Scientist: A tryptophan on a helix of our target, a bacterial HipA N-terminal subdomain 1 domain-containing protein, meets both a helix and the sheet of a 90-residue minibinder.

The target sequence is: MRKAAIYYKDFLAGILTETDDGDYTFQYDENFIAEHPKESISLTMPVQSKAYTEKRLFPFFEGLIPEGWLLDIASKNWKINPNDRMGLLLACCQNCIGAVSVQPIPNEDV

The starting binder is: QHGREVSREEFYDLLGGDEAIYPLIRMQQRIRREERRDRERGREPRRRTFTEPYVDDRGRRRRLTVENYRNRVRVILDLENGDVYVLTLN

Predicted structure:
């Protein structure tokens, strides 16, 4: 299980989770819903209280991952399998790309 | 000075760590945005060049330039000592 805090314009927007089964969930933050109900991270993912669930990484986040020549540089530099989309997202997208940043949530288990 | 053309492997080693990725992502996003804008206006593709500084893992100041024209990309690394390395991609 891997998790990231997703920030939109410096506000915590929600939590992206890759489950142990390889599914993905995105849950908007409760405070973000209350204070920014019209400021979704993507037009394809409107603000709502119910979590989004998909069998693959949401297209919005896929769009943040480098592609082509830059994917080659990124995967080689960090030695990440280019098919590991969550791993690439966590490694590549920590600084803002547009209005969004991806902050890995450390695993506290041993 | 023209830069020295290097292999992908040598170029990746020369970058000096993870910090190089962030300016490259930003520059790729700028290129994509401008290409989309040109298509919306019916214009032909143009040569585009963007330059950003970064500091590598050892604290060394560097500059990265991405030059894009059609399906060709050149990534240019300028070192503080004046050395210039070029990676050409298609």
């Amino acid at each position: 299980m891997r998790k990231a805090a997703i920030y939109y314009k410096d506000f915590l927007a929600g939590i992206l989770t890759e489950t142990d089964d390889g599914d993905y969930t995105f849950q908007y933050d409760e405070n973000f819903i209350a204070e920014h109900p019209k400021e979704s991270i993507s037009l394809t993912m409107p603000v709502q209280s119910k979590a989004y669930t998909e069998k693959r990484l949401f297209p919005f986040f896929e769009g943040l991952i480098p592609e082509g020549w830059l994917l080659d540089i990124a995967s080689k530099n960090w030695k990440i399998n280019p098919n590991d989309r969550m791993g690439l997202l966590l490694a590549c997208c920590q600084n803002c790309i547009g209005a969004v940043s991806v902050q890995p949530i450390p695993n506290e288990d041993v | 000075q023209h830069g020295r053309e290097v292999s992908r492997e040598e170029f990746y080693d020369l970058l000096g760590g993870d910090e190089a990725i962030y300016p490259l992502i930003r520059m790729q996003q700028r290129i994509r945005r401008e290409e989309r804008r040109d298509r919306e206006r019916g214009r032909e593709p143009r040569r585009r060049t963007f330059t950003e500084p970064y500091v590598d893992d050892r604290g060394r100041r560097r500059r990265l330039t991405v030059e894009n024209y059609r399906n060709r990309v050149r990534v240019i690394l300028d070192l503080e000592n004046g050395d210039v390395y070029v990676l050409t991609l298609n």

How do they fit together?

Colleague: That tryptophan, W69, rests against binder L24 and Q28 in helix 2 and V66, V73, V75 and L89 in the sheet. Helix 2 also reaches target E67, W78 and C92, while helix 1 meets target D72, I73 and K76. All structures and binding effects here are computed estimates that experiments would have to confirm.

Scientist: In the binder, R8 forms a salt bridge with target D72, D18 hydrogen-bonds to target W78, and Q28 touches target W69 and L70 while hydrogen-bonding to the E67 backbone. Will R to H at position 8, D to N at position 18 and Q to Y at position 28 strengthen binding?

Colleague: No, binding is predicted to weaken. No reliable placement emerges, and the substitutions cannot be judged separately. The starting design remains the incumbent, the one we build on.

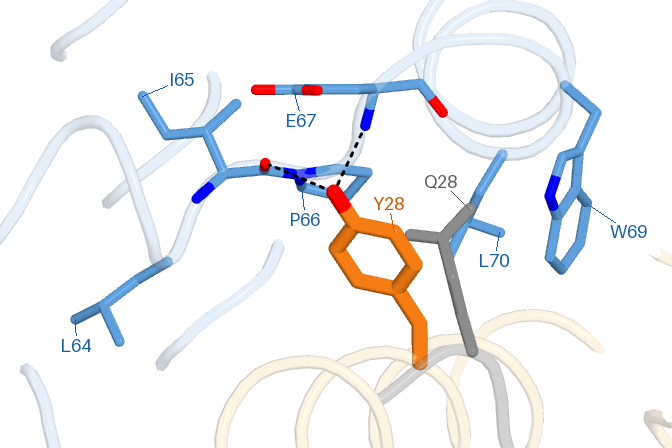
Q to Y at position 28, with the old side chain gray, the new one orange, and target residues including E67, W69 and L70 blue. The close-ups each come from a single predicted structure, whose polar contacts are dashed; the discussion ignores those that don't recur across predictions.

Scientist: Along helix 2, D18 meets target W78, I21 touches target I73, A74 and W78, and R32 pairs with target E67. Which direction does binding move with D to E at position 18, I to F at position 21 and R to P at position 32?

Colleague: Sharply downward in the prediction, with no dependable pose. Proline cannot keep the salt bridge and may distort the helix, while phenylalanine may crowd its neighbors.

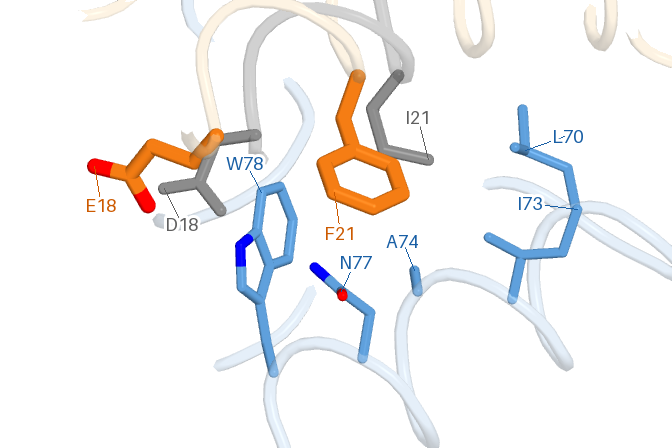
I to F at position 21 and D to E at position 18, near target I73, A74 and W78.

Scientist: Binder G17, in a loop, grazes target N77, and L24 lies against target W69 and L70. I'm worried G to S at position 17 with L to V at position 24 might wreck binding. Should I be?

Colleague: Yes, binding is predicted to worsen, and the placement is uncertain. Valine may not reach as leucine does, or the loop may need glycine's flexibility.

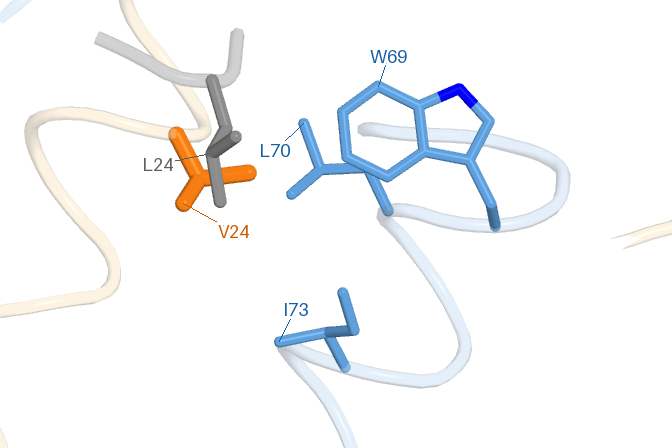
L to V at position 24, beside target W69, L70 and I73.

Scientist: Take I to V at position 21, F to Y at position 50 and V to I at position 66. I21 contacts target I73, A74 and W78, F50 in strand 1 has no lasting contact, and V66 in strand 2 touches target W69. Can this design out-bind the incumbent?

Colleague: No, it ties in the prediction, so the incumbent stays. V21 meets target A74, N77 and W78, I66 keeps target W69, and Y50 stays uninvolved. Binder Y22 gains target W78. These conservative substitutions seem tolerated together.

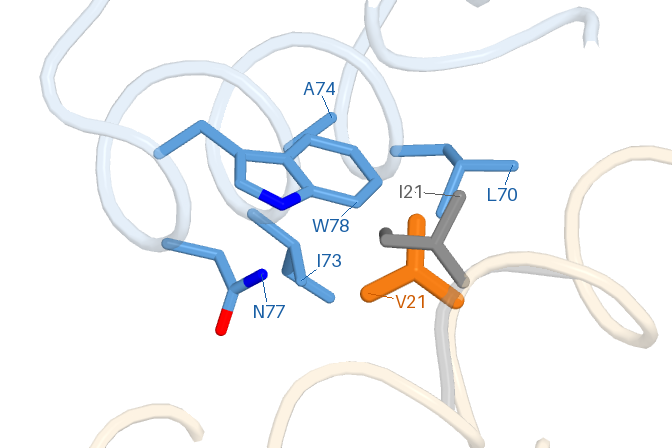
I to V at position 21, among target A74, N77 and W78.

Scientist: Back to binder G17, skimming target N77, and L24, on target W69 and L70. Will G to A at position 17 with L to Y at position 24 engage the target more strongly?

Colleague: No, far less strongly, the prediction says, with no credible pose. Tyrosine may be too bulky beside target W69, though both designs altering L24 also replace G17, so the cause stays open.

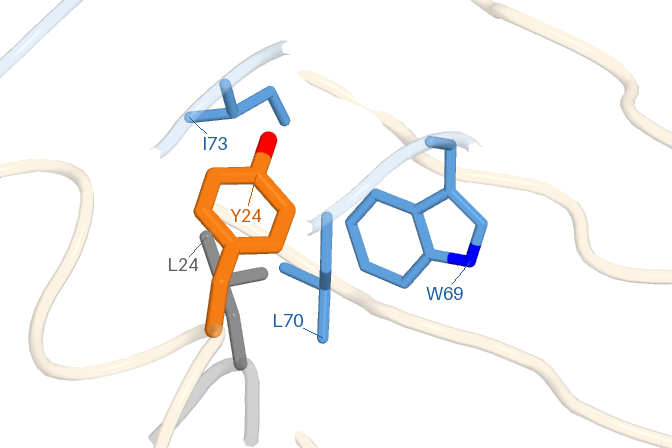
L to Y at position 24, beside target W69 and L70.

Scientist: I25, in the middle of helix 2, rests on target P66, L70 and C92. Which way does binding go with I to R at position 25?

Colleague: Downward, as modelled. R25 touches target L64, L70 and I97 and hydrogen-bonds to the L64 backbone. That bond probably cannot repay putting a long, charged side chain in a largely nonpolar spot.

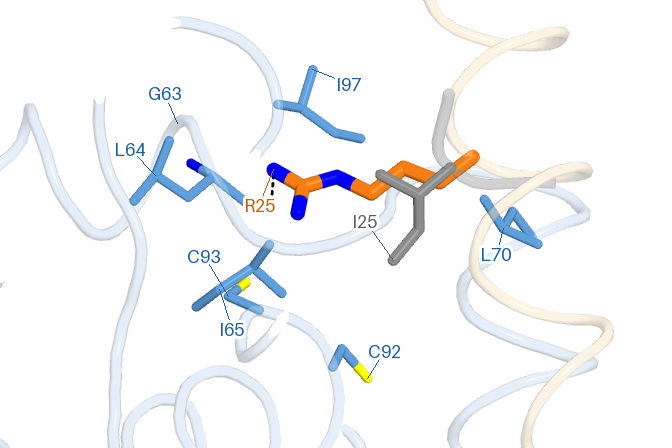
I to R at position 25, near target L64, L70 and I97.

Scientist: Binder R8 pairs with target D72, I21 sits on target I73, A74 and W78, and R48 in strand 1 has no regular partner. Should I worry about R to L at position 8, I to V at position 21 and R to Y at position 48?

Colleague: No, they are predicted to enhance binding, and this becomes the incumbent. L8 lies against target D72 and I73, V21 meets target N77 and W78, and Y48 stays uninvolved. Binder Y12 gains target N77, binder Y22 replaces D18 on target W78, and binder Q29 hydrogen-bonds to the target's I97 backbone. Since V21 also appears in the tied design, L8 or Y48 may matter, but neither is isolated.

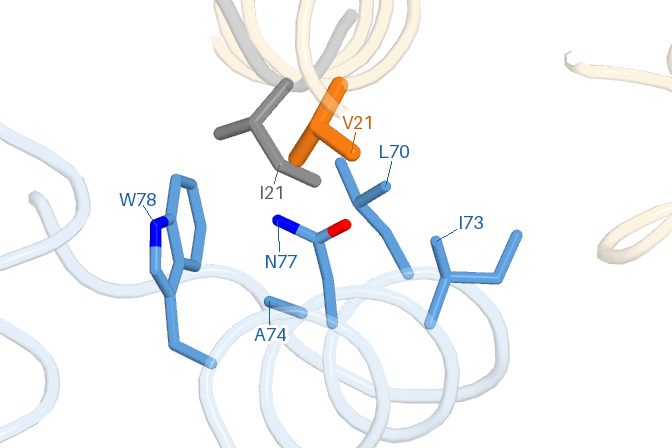
I to V at position 21, with target I73, N77 and W78.

Scientist: Binder Y12 touches target I73 and K76 and hydrogen-bonds to N77. L24 covers target W69 and L70, and Q28 holds the target's E67 backbone. Can Y to Q at position 12, L to Y at position 24 and Q to E at position 28 beat the incumbent?

Colleague: No, the design is predicted to fall far short, without a trustworthy pose. Lost aromatic packing, crowding, or a negative charge near target E67 could each contribute.

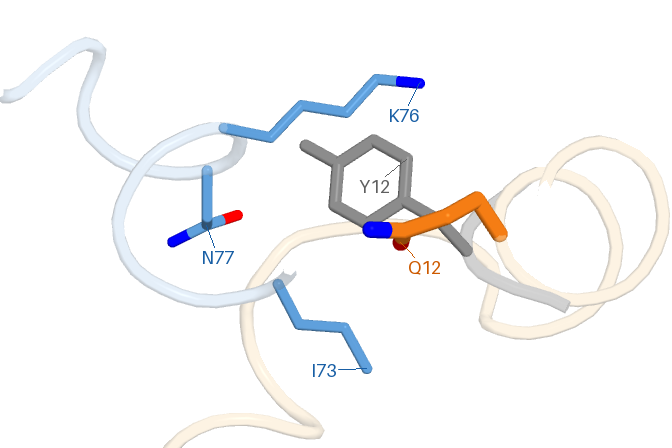
Y to Q at position 12, laid onto the earlier design's pose beside target I73, K76 and N77.

Scientist: Will Q to Y at position 28 alone give a stronger grip? That glutamine bonds to the target's E67 backbone and leans on L70.

Colleague: No, a much weaker one is predicted, and the binder finds no convincing position. A rigid ring probably cannot reproduce the slender amide's hydrogen bond in that space.

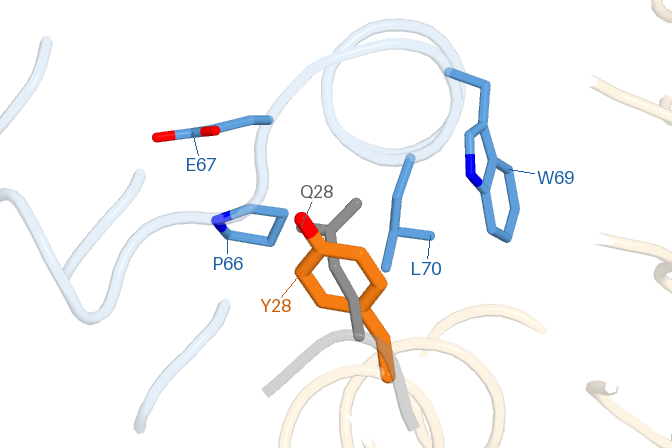
Q to Y at position 28, near target P66, E67 and L70.

Scientist: Binder I25 now touches target P66, L70, W78 and C92. Where does binding move with I to T at position 25?

Colleague: Upward in the prediction, making this the incumbent. T25 keeps target P66 and C92. Binder D18 regains its packing and hydrogen bond with target W78, V21 trades target N77 for C92, and Y12 loses target I73 and K76. A smaller side chain may let the helix settle better.

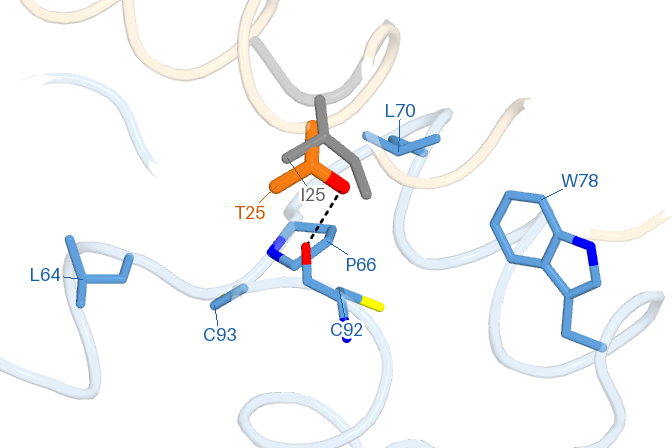
I to T at position 25, among target P66, L70 and C92.

Scientist: A20 in helix 2 has no persistent target contact. Should I fear A to K at position 20?

Colleague: Yes, predicted binding worsens. K20 finds no steady partner either, and binder V21 loses target C92. A small shift of the helix is possible, but the contacts say little about why.

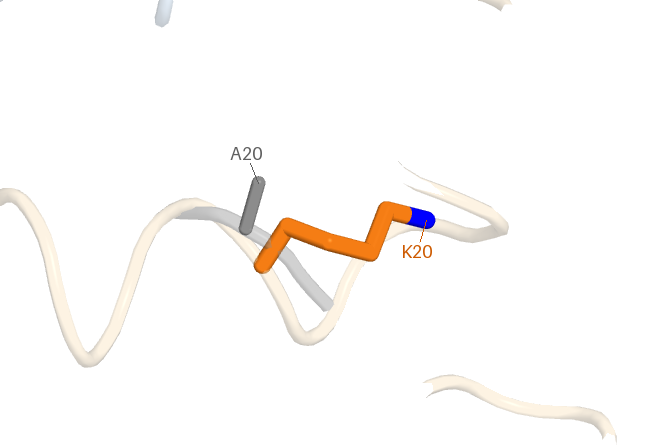
A to K at position 20, with no target residue close enough to draw.

Scientist: Binder T25 sits against target P66 and C92. Can T to F at position 25 out-bind the incumbent?

Colleague: No, it falls far short in the prediction and has no reliable pose. With threonine ahead of isoleucine, and arginine and phenylalanine both unfavorable, room here seems limited.

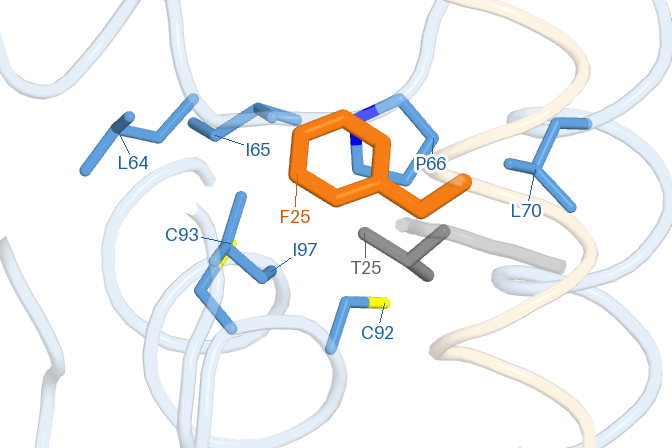
T to F at position 25, near target P66, L70 and C92.

Scientist: V55 in strand 1 makes no lasting contact with the target. Will V to R at position 55 let the binder engage more strongly?

Colleague: No, about as strongly, as computed, so we keep the incumbent. R55 also stays out of the interface, which may be why it is tolerated.

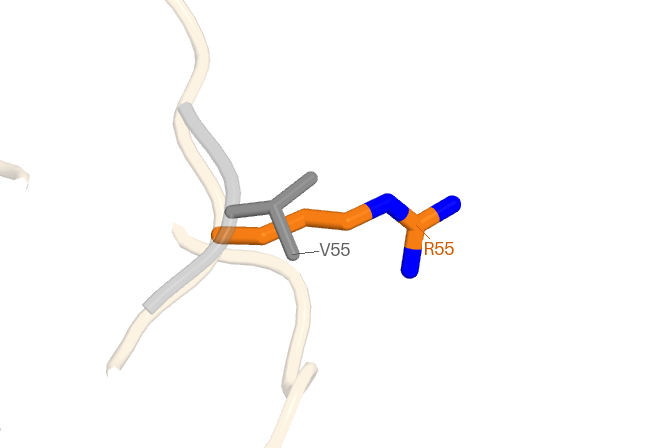
V to R at position 55, with no target residue within drawing range.

Scientist: Binder Q28 nestles against target E67 and L70, still making its backbone hydrogen bond. Which direction does Q to T at position 28 take binding?

Colleague: Steeply downward, by prediction, leaving the placement uncertain. Threonine is polar but probably too short to reach that backbone. Taken with tyrosine, this suggests that glutamine's reach and amide both matter.

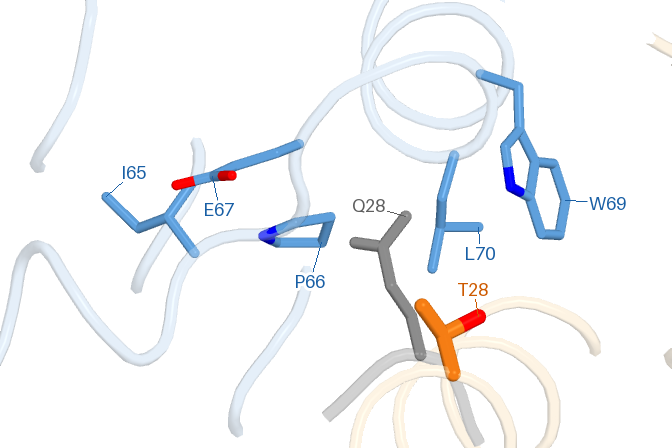
Q to T at position 28, beside target E67, W69 and L70.

Scientist: Binder Y22 only brushes target A91, C92 and Q94, and binder I76 in strand 3 has no regular target partner. Might Y to L at position 22 with I to Y at position 76 hurt?

Colleague: Yes, binding is expected to weaken. L22 rests on target C92, while Y76 stays off the interface. Losing the ring or disturbing the binder's sheet could be responsible.

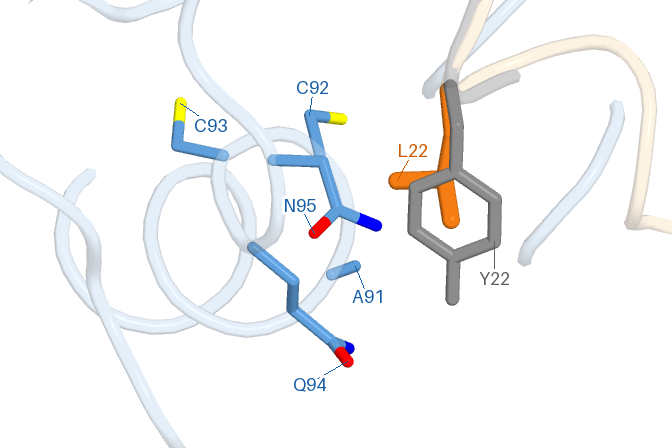
Y to L at position 22, near target A91, C92 and Q94.

Scientist: E52 in strand 1 has no sustained target contact. Can E to L at position 52 overtake the incumbent?

Colleague: No, its predicted binding falls far short. L52 has no sustained contact either, so the interface does not explain the drop.

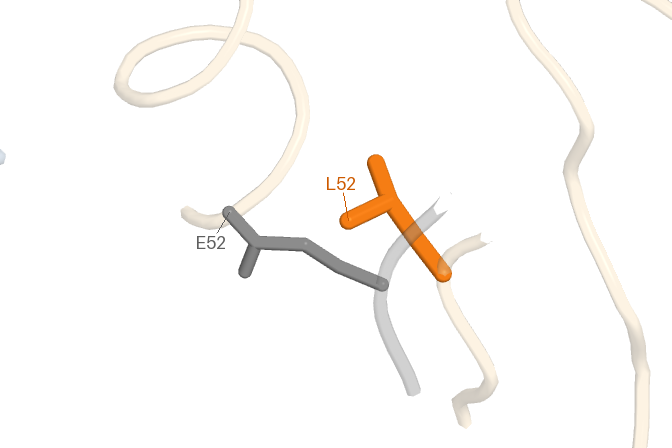
E to L at position 52, with no target residue near enough to show.

Scientist: In helix 2, Y22 skims target A91, C92 and Q94, and P23 has no steady partner. Will Y to F at position 22 with P to A at position 23 engage the target more strongly?

Colleague: Yes, far more strongly in the prediction, and this becomes the incumbent. F22 lies against target W78 and C92, while A23 stays uninvolved. Binder Y12 regains target I73 and K76, V21 trades target C92 for A74, and D18 loses its hydrogen bond to target W78. Dropping the hydroxyl may suit this nonpolar patch, and replacing proline may steady the helix, but their contributions cannot be separated.

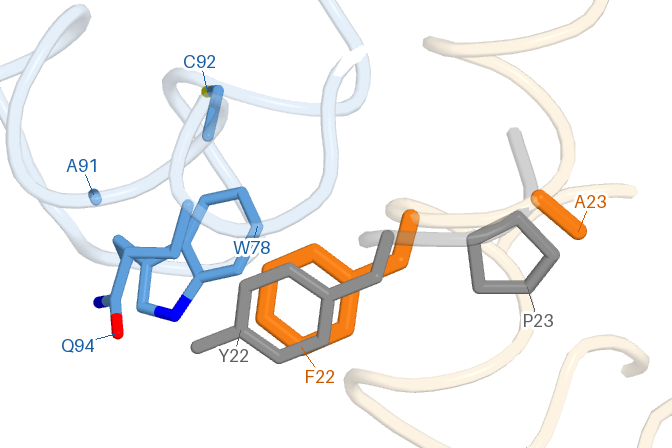
Y to F at position 22 and P to A at position 23, near target W78 and C92.

Scientist: Which design is best overall?

Colleague: That one, with a confident modelled interface and far better predicted binding than the start. It carries L8, V21, F22, A23, T25 and Y48.

Its sequence is: QHGREVSLEEFYDLLGGDEAVFALTRMQQRIRREERRDRERGREPRRYTFTEPYVDDRGRRRRLTVENYRNRVRVILDLENGDVYVLTLN

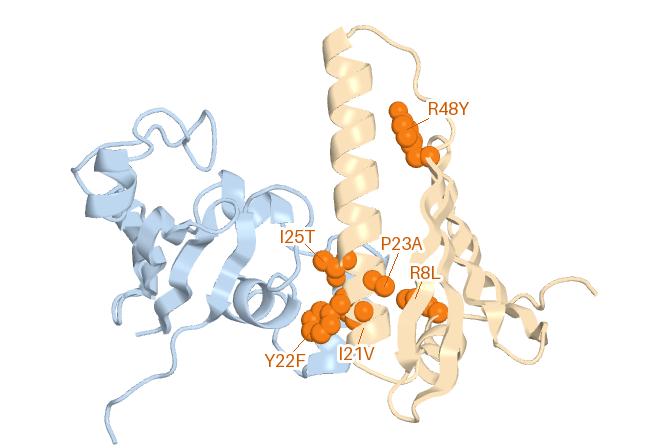
The whole final complex, with the target pale blue, the binder pale orange, and side chains that differ from the start as orange spheres.

Scientist: So what does this target want from a binder?

Colleague: The predictions favor nonpolar cover for both tryptophans at the site. Binder L24, V66, V73, V75 and L89 surround target W69, while V21 and aromatic F22 meet target W78, alongside binder D18. From helix 1, L8 and Y12 cover target I73.

They also favor polar side chains that reach the target's loop backbone. Binder Q28 bonds to target E67, Q29 to target L64 and I97, and R32 to target G63 and I65, with a salt bridge to E67. Binder R26, R30 and R33 lie against target I97.

Single substitutions give the clearest preferences: glutamine at position 28 and a small residue such as threonine at position 25. F22 with A23 is favored as a pair. The predictions discourage bulk at position 25, lysine at position 20 and leucine at position 52, even though the last two lack steady target contacts. More tentatively, since those substitutions come in groups, they argue against replacing G17 and L24 or putting proline in helix 2.